Interface edits in a minibinder against a Sphingomonas GAF domain-containing protein

The binder covers a surface of the Sphingomonas GAF domain-containing protein formed mainly by one helix face and two neighbouring loops. Every statement about binding rests on a predicted score for the interface, and the structures too are computed, not measured.

Target sequence: MSPSVETVRQRAVDRSGVLGGRGSGDLQRIVERAAKIFQTPLAAISIIDHQRQWFAAGVGLGGSETPRSVSFCAHAIHRPGEPLVVEDARQDPRFSNNPLVTSDPGVRFYAGVPLVDRMGYALGALCVVDMTPRERPENLIELTMLGHEAEGALRR

Starting binder, 86 residues: MSELEEKIEEYREYAKSDAKKYSFDELKKATKEFLEFFKKYIGEFKEELLAVFYEMKNLVIRFLNDRIEKGEPDDSSEEILELFDQ

The two are predicted to dock like this:
Amino acid sequence: MSPSVETVRQRAVDRSGVLGGRGSGDLQRIVERAAKIFQTPLAAISIIDHQRQWFAAGVGLGGSETPRSVSFCAHAIHRPGEPLVVEDARQDPRFSNNPLVTSDPGVRFYAGVPLVDRMGYALGALCVVDMTPRERPENLIELTMLGHEAEGALRR
Amino acid sequence: MSELEEKIEEYREYAKSDAKKYSFDELKKATKEFLEFFKKYIGEFKEELLAVFYEMKNLVIRFLNDRIEKGEPDDSSEEILELFDQ
């Protein structure tokens, strides 16, 4: 029996070296640039590691990880090659009951690009987050470009 | 609209297409042809070609994800994504 897609994806996370600090300085610069370009109070490079979302880099975050169950990025990794954009999380059935939406910090806007390894397995995502709803950004390509840089940093 | 601008739009339409339509060899060939065109004309059409570059990379990623979901991972997968690393 073949291993599940999630099992193989987790093996790619384990091989990446990111949990051990690979690329960490470059990842932080990339996240800070994303927050600046999109003018959001929150930005992160998150890794979906077993049942947790672990932050390899971040701006405005209160801690180093969350449960996977509250992660927006955990949804983004299911469609690698496609940005996930949530204009108002209160109006999205995937997120309207999420504690990050119904309570502090009150997430409304999310845009995330999945980050893949050399084989195309999604490790996590680069994302920007706001507590005010927004339409899909016209400059979303900027986030895709920063995601490409992050993938390069993870491979060095 | 110039011939180069029409070619750029053809690549953009290709990049937005359904990844399930292609074989690995077809996609690899199209990717290599695009990247040669990209290198030749990036100085003249920077914004347009950068957009297509990332759209083409996303097409490849969707192709690879479809194969992963079907249980068909291939040692060649790394080969095609590395093309975008120049």

Binder helix 3 runs from the target helix bearing Thr144, His148 and Glu151 across the target loop at Pro80 and Gly81. Binder helix 4 meets the other target loop at Arg118 and Met119 and reaches target Arg155. Each mutant is made from and compared with the current lead, initially the starting binder.

(1) F53A and I68M alter helix 3, where Phe53 grazes target His148 and Ile68 rests against target Val5 and Tyr121. The predicted effect is strongly negative. Ala53 has no stable contact, Met68 trades Val5 for target Gly120, and binder Tyr54 leaves target Thr144. Removing the aromatic ring may deprive helix 3 of support, although the two edits cannot be separated.

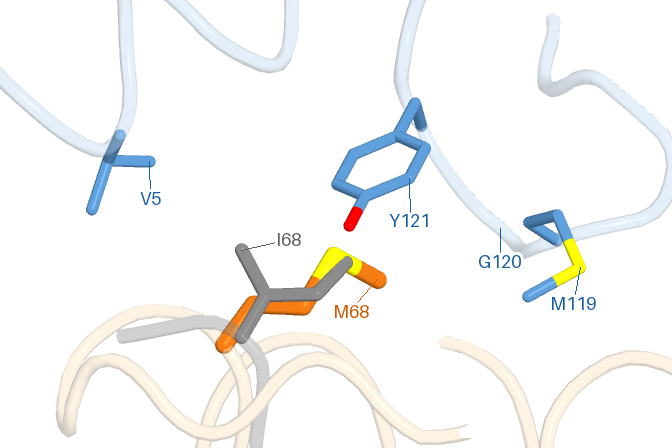
I68M beside target Val5, Met119, Gly120 and Tyr121, with the old side chain gray, the new one orange and target residues blue. These views use one predicted model apiece and draw its polar contacts as dashes; the discussion ignores those that don't recur across predictions.

(2) L64M changes a helix 3 leucine lightly touching target Met119 and Gly120, and P73E a loop proline with no lasting target contact. The mutant underperforms in silico. Met64 lies against Met119 and Glu73 brushes target Tyr121, but binder Ser77 loses Met119 and binder Tyr54 loses target Thr144. The longer methionine may simply displace an existing contact.

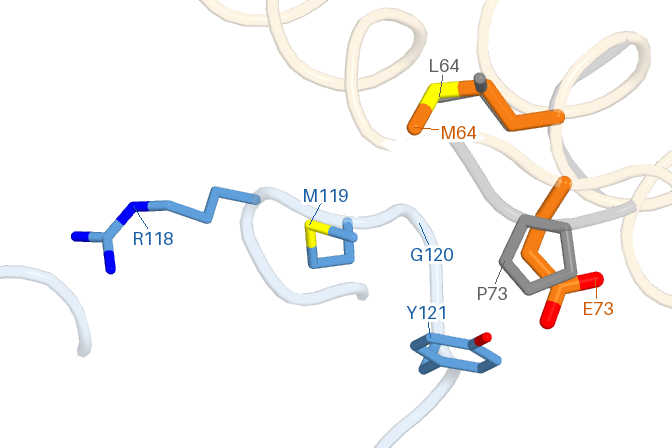
L64M and P73E with the target loop from Arg118 to Tyr121.

(3) I68Y replaces the isoleucine on target Val5 and Tyr121, while E69K reverses a neighbouring charge at the fringe of target Val5 and His78. The prediction is essentially unchanged, and neither edit is kept. Tyr68 contacts Tyr121 and target Met119, hydrogen bonding to the latter's backbone; Lys69 has no steady partner. The new bond may offset the lost Val5 packing.

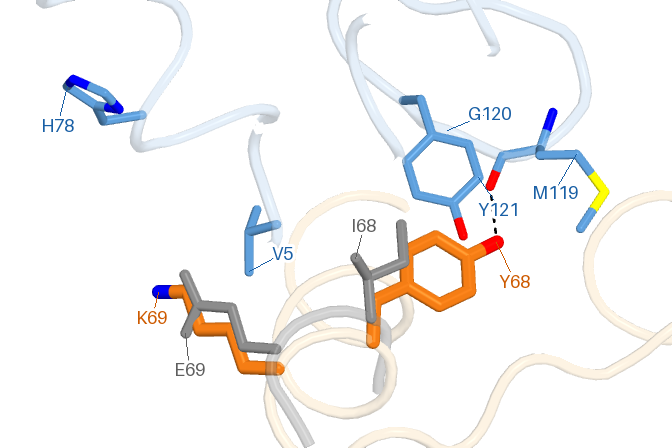
I68Y and E69K near target Val5, His78, Met119 and Tyr121.

(4) E78I and F84W lie in helix 4, where Glu78 forms a salt bridge with target Arg118 and Phe84 just reaches target His148. The modelled interface deteriorates sharply. Ile78 contacts target Met119, which binder Ser77 relinquishes, and Trp84 remains marginal. Losing the charge pair is a plausible cost, and the larger ring may also disturb the binder's own packing.

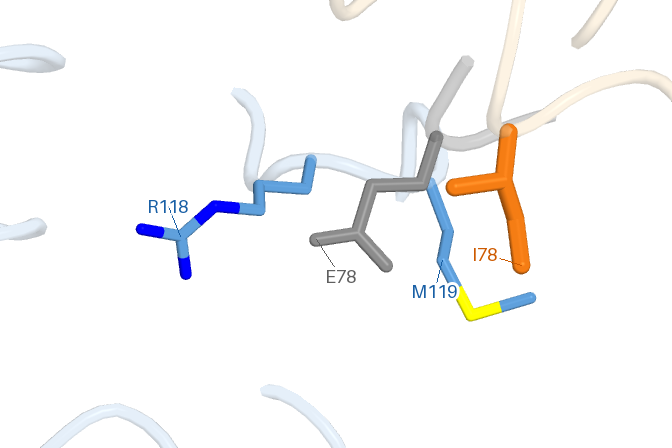
E78I with target Arg118 and Met119.

(5) I68V shortens the side chain against target Val5 and Tyr121, and E78I again replaces the partner of target Arg118. This pair is inferior by the score. Val68 only skims Val5, and Ile78 moves to target Met119. Helix 3 gains contacts with target Ile141 and His148, apparently too little to compensate for lost salt bridges to target Arg118 and Arg155.

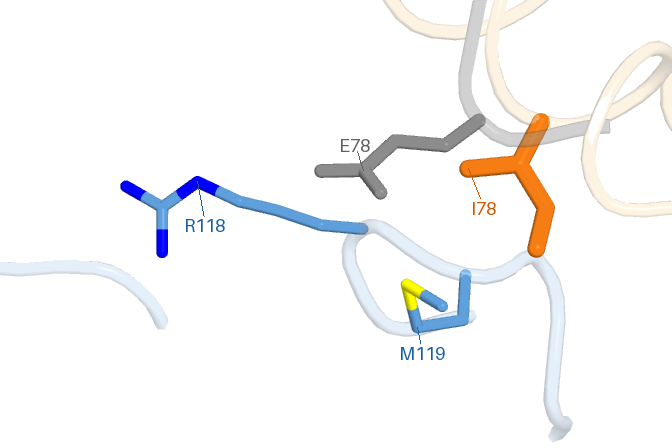
E78I near target Arg118 and Met119, with the old binder laid onto the new pose.

(6) K57E reverses the charge of a helix 3 lysine that hydrogen bonds to target His148 and pairs with target Glu151, close to target Arg155. D74M changes a loop residue grazing target Met119. Together they are expected to reduce affinity greatly. The binder cannot be placed reliably, so new contacts are unknown; repulsion between Glu57 and Glu151 is a reasonable suspect.

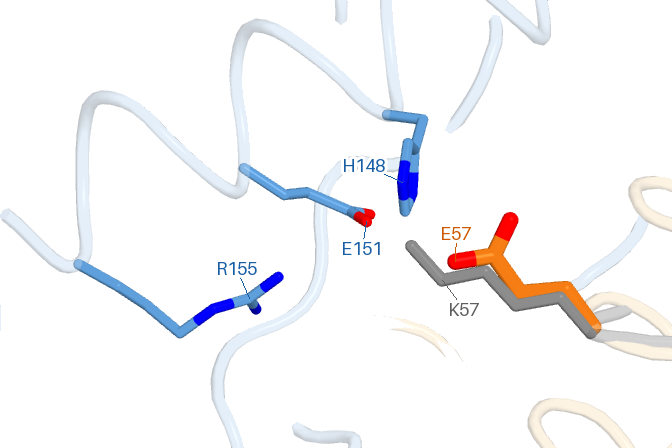
K57E near target His148, Glu151 and Arg155, with the mutant laid onto the earlier design's pose.

(7) E78M and D85S neutralize the helix 4 carboxylates paired with target Arg118 and Arg155, respectively. The predicted effect is negative. Met78 lies along Arg118 and target Met119, while Ser85 makes no persistent contact. Nonpolar packing seems an inadequate substitute for two salt bridges on this basic patch.

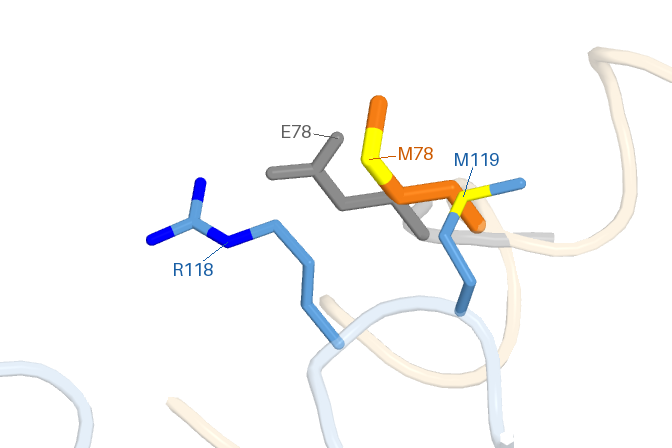
E78M alongside target Arg118 and Met119.

(8) N58D and N65Y replace helix 3 asparagines that sit on target Gly81 and Pro80, respectively. In silico, the mutant underperforms. Asp58 hydrogen bonds to target His148 and Tyr65 to the backbone of target His78, but binder Lys57 loses its His148 bond and binder Tyr54 leaves target Thr144. The new polar contacts may come at the expense of better ones.

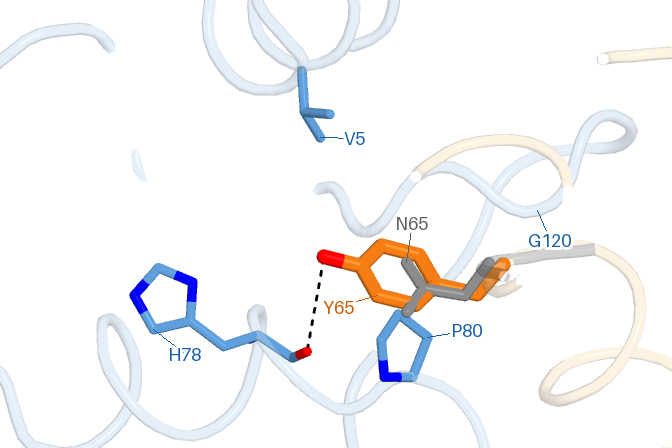
N65Y among target Val5, His78, Pro80 and Gly120.

(9) E69G removes a side chain skimming target Val5 and His78, and F84Y adds a hydroxyl to the ring grazing target His148. The modelled interface deteriorates. Gly69 scarcely meets target Ser2 and Pro3, Tyr84 stays peripheral, and binder Asn65 gains a bond to the target Gly120 backbone. These contacts do not explain the result, though glycine may destabilize helix 3.

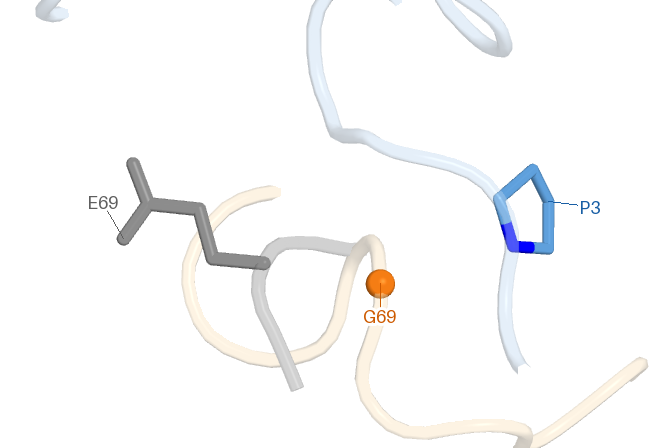
E69G near target Pro3, with the old binder laid onto the new pose.

(10) E78D shortens the acid paired with target Arg118, and F84M replaces the ring at the edge of target His148. By the score, the mutant is far inferior. Asp78 touches Arg118 and target Met119 without a salt bridge, Met84 has no steady contact, and binder Lys57 loses its bonds to target His148 and Glu151. Reach may matter as well as charge at position 78.

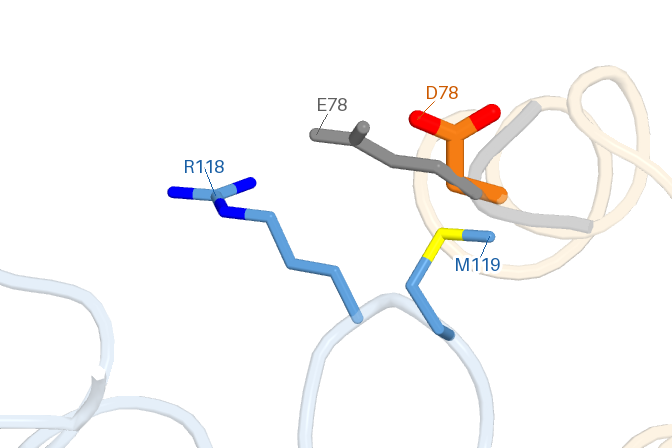
E78D beside target Arg118 and Met119.

(11) N58L changes the helix 3 asparagine on target Gly81, and S77Q lengthens the helix 4 serine against target Met119. The modelled interface improves, and this mutant becomes the current lead. Leu58 spans Gly81 and target Thr144, Gln77 hydrogen bonds to the Met119 backbone, and binder Arg62 bonds to the Gly81 backbone. Leucine probably fills space between the target's loop and helix, though either edit could supply the gain.

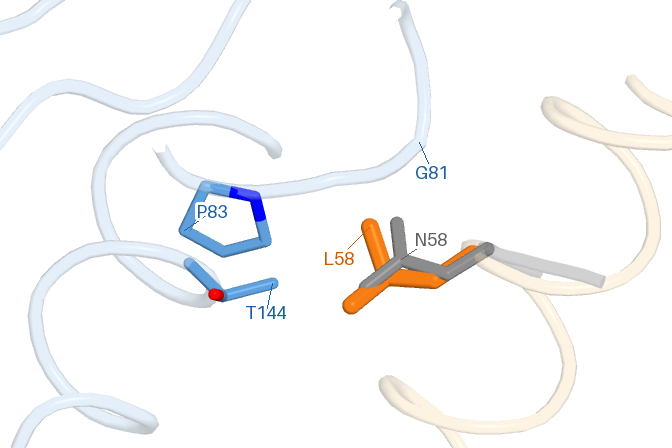
N58L with target Gly81, Pro83 and Thr144.

(12) N65L replaces the asparagine on target Pro80, and E78D shortens a glutamate that now lies against target Arg118 and Met119. A large reduction in affinity is expected. No dependable binding arrangement emerges, so contacts offer no explanation. Both mutants carrying Asp78 fare very poorly, which casts suspicion on it without clearing Leu65.

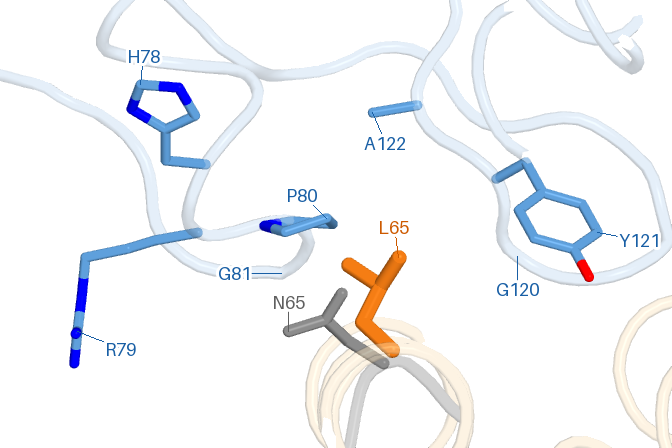
N65L near target His78, Pro80, Gly120 and Tyr121, with the mutant laid onto the earlier design's pose.

(13) A51L enlarges a helix 3 residue just touching target Ile141, while Q77D replaces the glutamine bonded to the target Met119 backbone. The predicted effect is neutral, and the current lead stands. Leu51 settles against Ile141, and Asp77 retains Met119 contact without the hydrogen bond. Either the added packing balances that loss, or neither matters much.

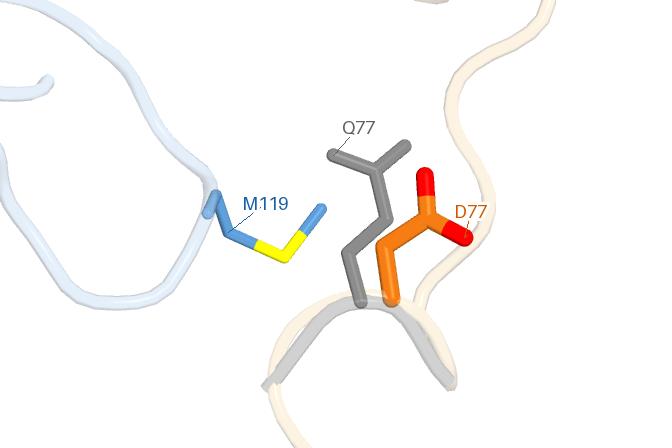
Q77D next to target Met119.

(14) L64V trims the leucine bordering target Met119 and Gly120, and I68R introduces a charge where isoleucine meets target Val5 and Tyr121. The mutant underperforms the current lead in silico. Val64 only brushes Met119, while Arg68 hydrogen bonds to Tyr121 and the Met119 backbone. Binder Gln77 loses Met119 and binder Glu78 loses its packing against target Arg118, suggesting that helix 4 is displaced from this loop.

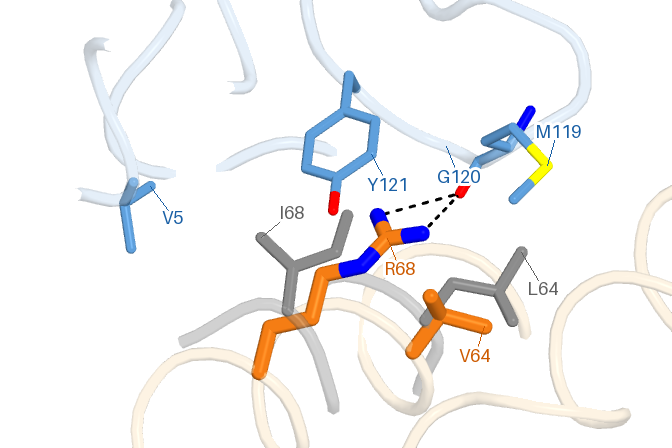
I68R and L64V with target Val5, Met119, Gly120 and Tyr121.

(15) R62H replaces the helix 3 arginine that covers target Gly81 and Glu82 and bonds to the Gly81 backbone; I68F replaces the isoleucine on target Val5 and Tyr121. The modelled interface deteriorates markedly. His62 bonds to target Glu82 instead, and Phe68 exchanges Val5 for target Gly120. Binder Leu58 and Gln77 lose target Thr144 and Met119, respectively, so the rigid rings may shift the binder's seating.

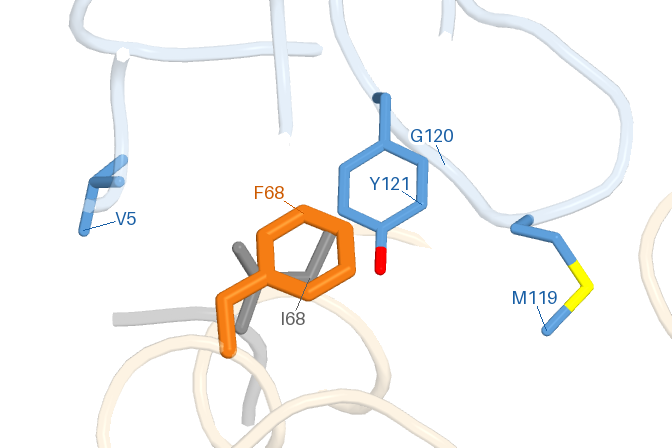
I68F among target Val5, Met119, Gly120 and Tyr121.

(16) P73A alters the loop proline now grazing target Tyr121, and D85N neutralizes an aspartate that, in the current lead, only skirts target His148 and Arg155. The pair is expected to enhance affinity, and both edits are carried forward. Ala73 remains peripheral, Asn85 rests against Arg155, and binder Glu78 and Glu82 form salt bridges with target Arg118 and Arg155, respectively. Removing one acid may free Arg155 for a better-placed one, though a more relaxed loop could also contribute.

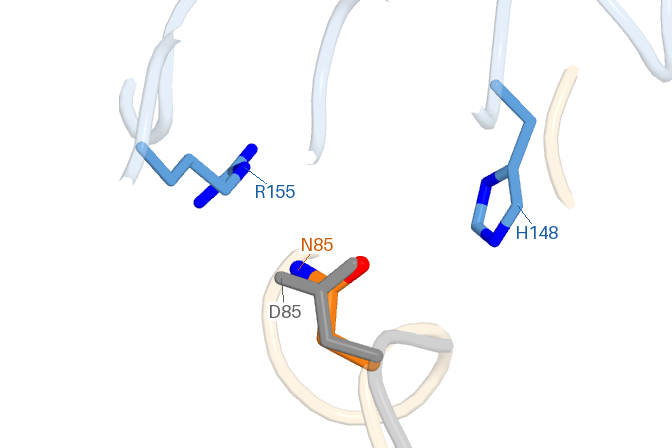
D85N beside target His148 and Arg155.

(17) L58V shortens the leucine spanning target Gly81 and Thr144, and N85D restores the acid where asparagine meets target Arg155. The result is inferior by the score. Val58 no longer reaches Thr144, binder Arg62 turns from Gly81 to pair with target Glu82, and Asp85 takes the Arg155 salt bridge from binder Glu82. Both the lost reach and competition between the binder's acids are plausible causes.

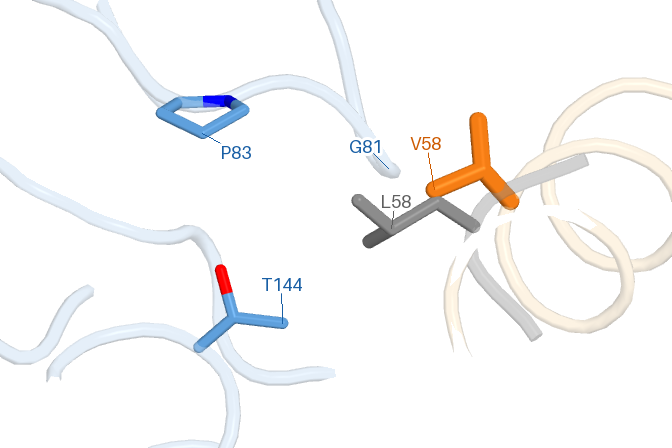
L58V near target Gly81, Pro83 and Thr144.

(18) L58Q makes the residue on target Gly81 and Thr144 polar, while R62L replaces the arginine bonded to the Gly81 backbone. The predicted effect is negative. Gln58 keeps only Gly81, and Leu62 covers target Gly81 and Glu82 without a side-chain hydrogen bond. This fits a preference for nonpolar bulk at binder position 58 and a long donor at 62.

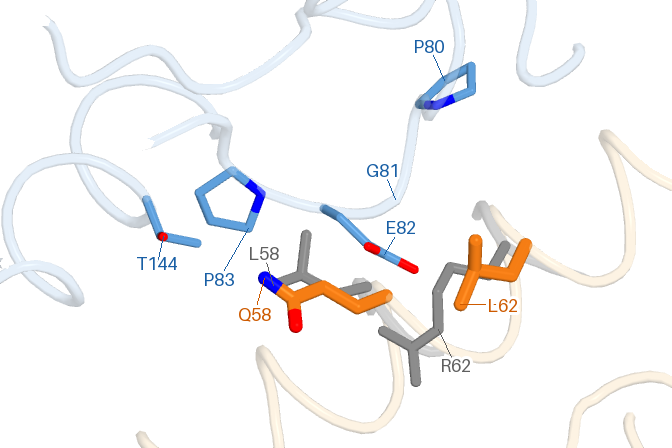
R62L and L58Q with target Pro80, Gly81, Glu82, Pro83 and Thr144.

The best design overall is mutant 16, which carries N58L, P73A, S77Q and D85N. It outperforms the starting binder in silico, and its interface is predicted with confidence.

Final sequence: MSELEEKIEEYREYAKSDAKKYSFDELKKATKEFLEFFKKYIGEFKEELLAVFYEMKLLVIRFLNDRIEKGEADDSQEEILELFNQ

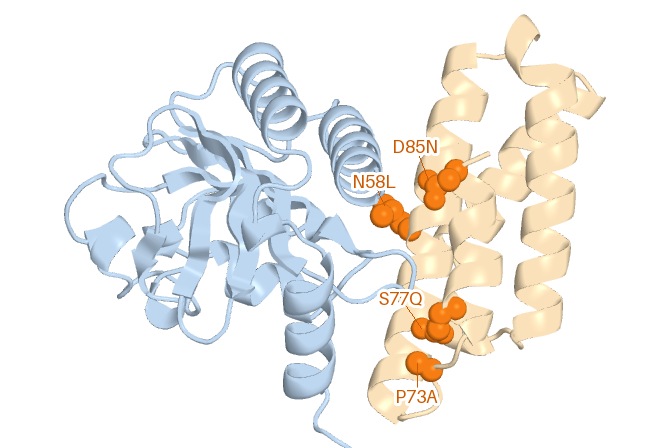
The whole final complex, with the target pale blue, the binder pale orange and side chains that differ from the start as orange spheres.

Because every mutant combines two edits, preferences at single positions remain inferences. On binder helix 3, the predictions favor a nonpolar centre: aromatic Phe53 and Tyr54 against the target helix around His148, Leu58 bridging target Gly81 and Thr144, and Ile61 on target Pro80, Gly81 and Val116. Tyr54 and Ile61 are never edited, so their roles rest on contacts alone. Around this centre, the favored binder has Lys57 for target His148 and Glu151, Arg62 for the target Gly81 backbone, Asn65 on target Pro80 and Ile68 on target Tyr121, where tyrosine also appears tolerated.

On helix 4, the predictions favor glutamates at binder positions 78 and 82 for target Arg118 and Arg155, a neutral amide at 85, and contact with target Met119 from position 77, whose hydrogen bond may be dispensable. They disfavor mutants that reverse the charge of binder Lys57, shorten or neutralize Glu78, or replace Arg62, as well as those that alter Phe53, Leu64 or Phe84 despite their light contact with the target. An added hydrogen bond is no assurance of a better prediction when established packing or charge pairs are lost with it.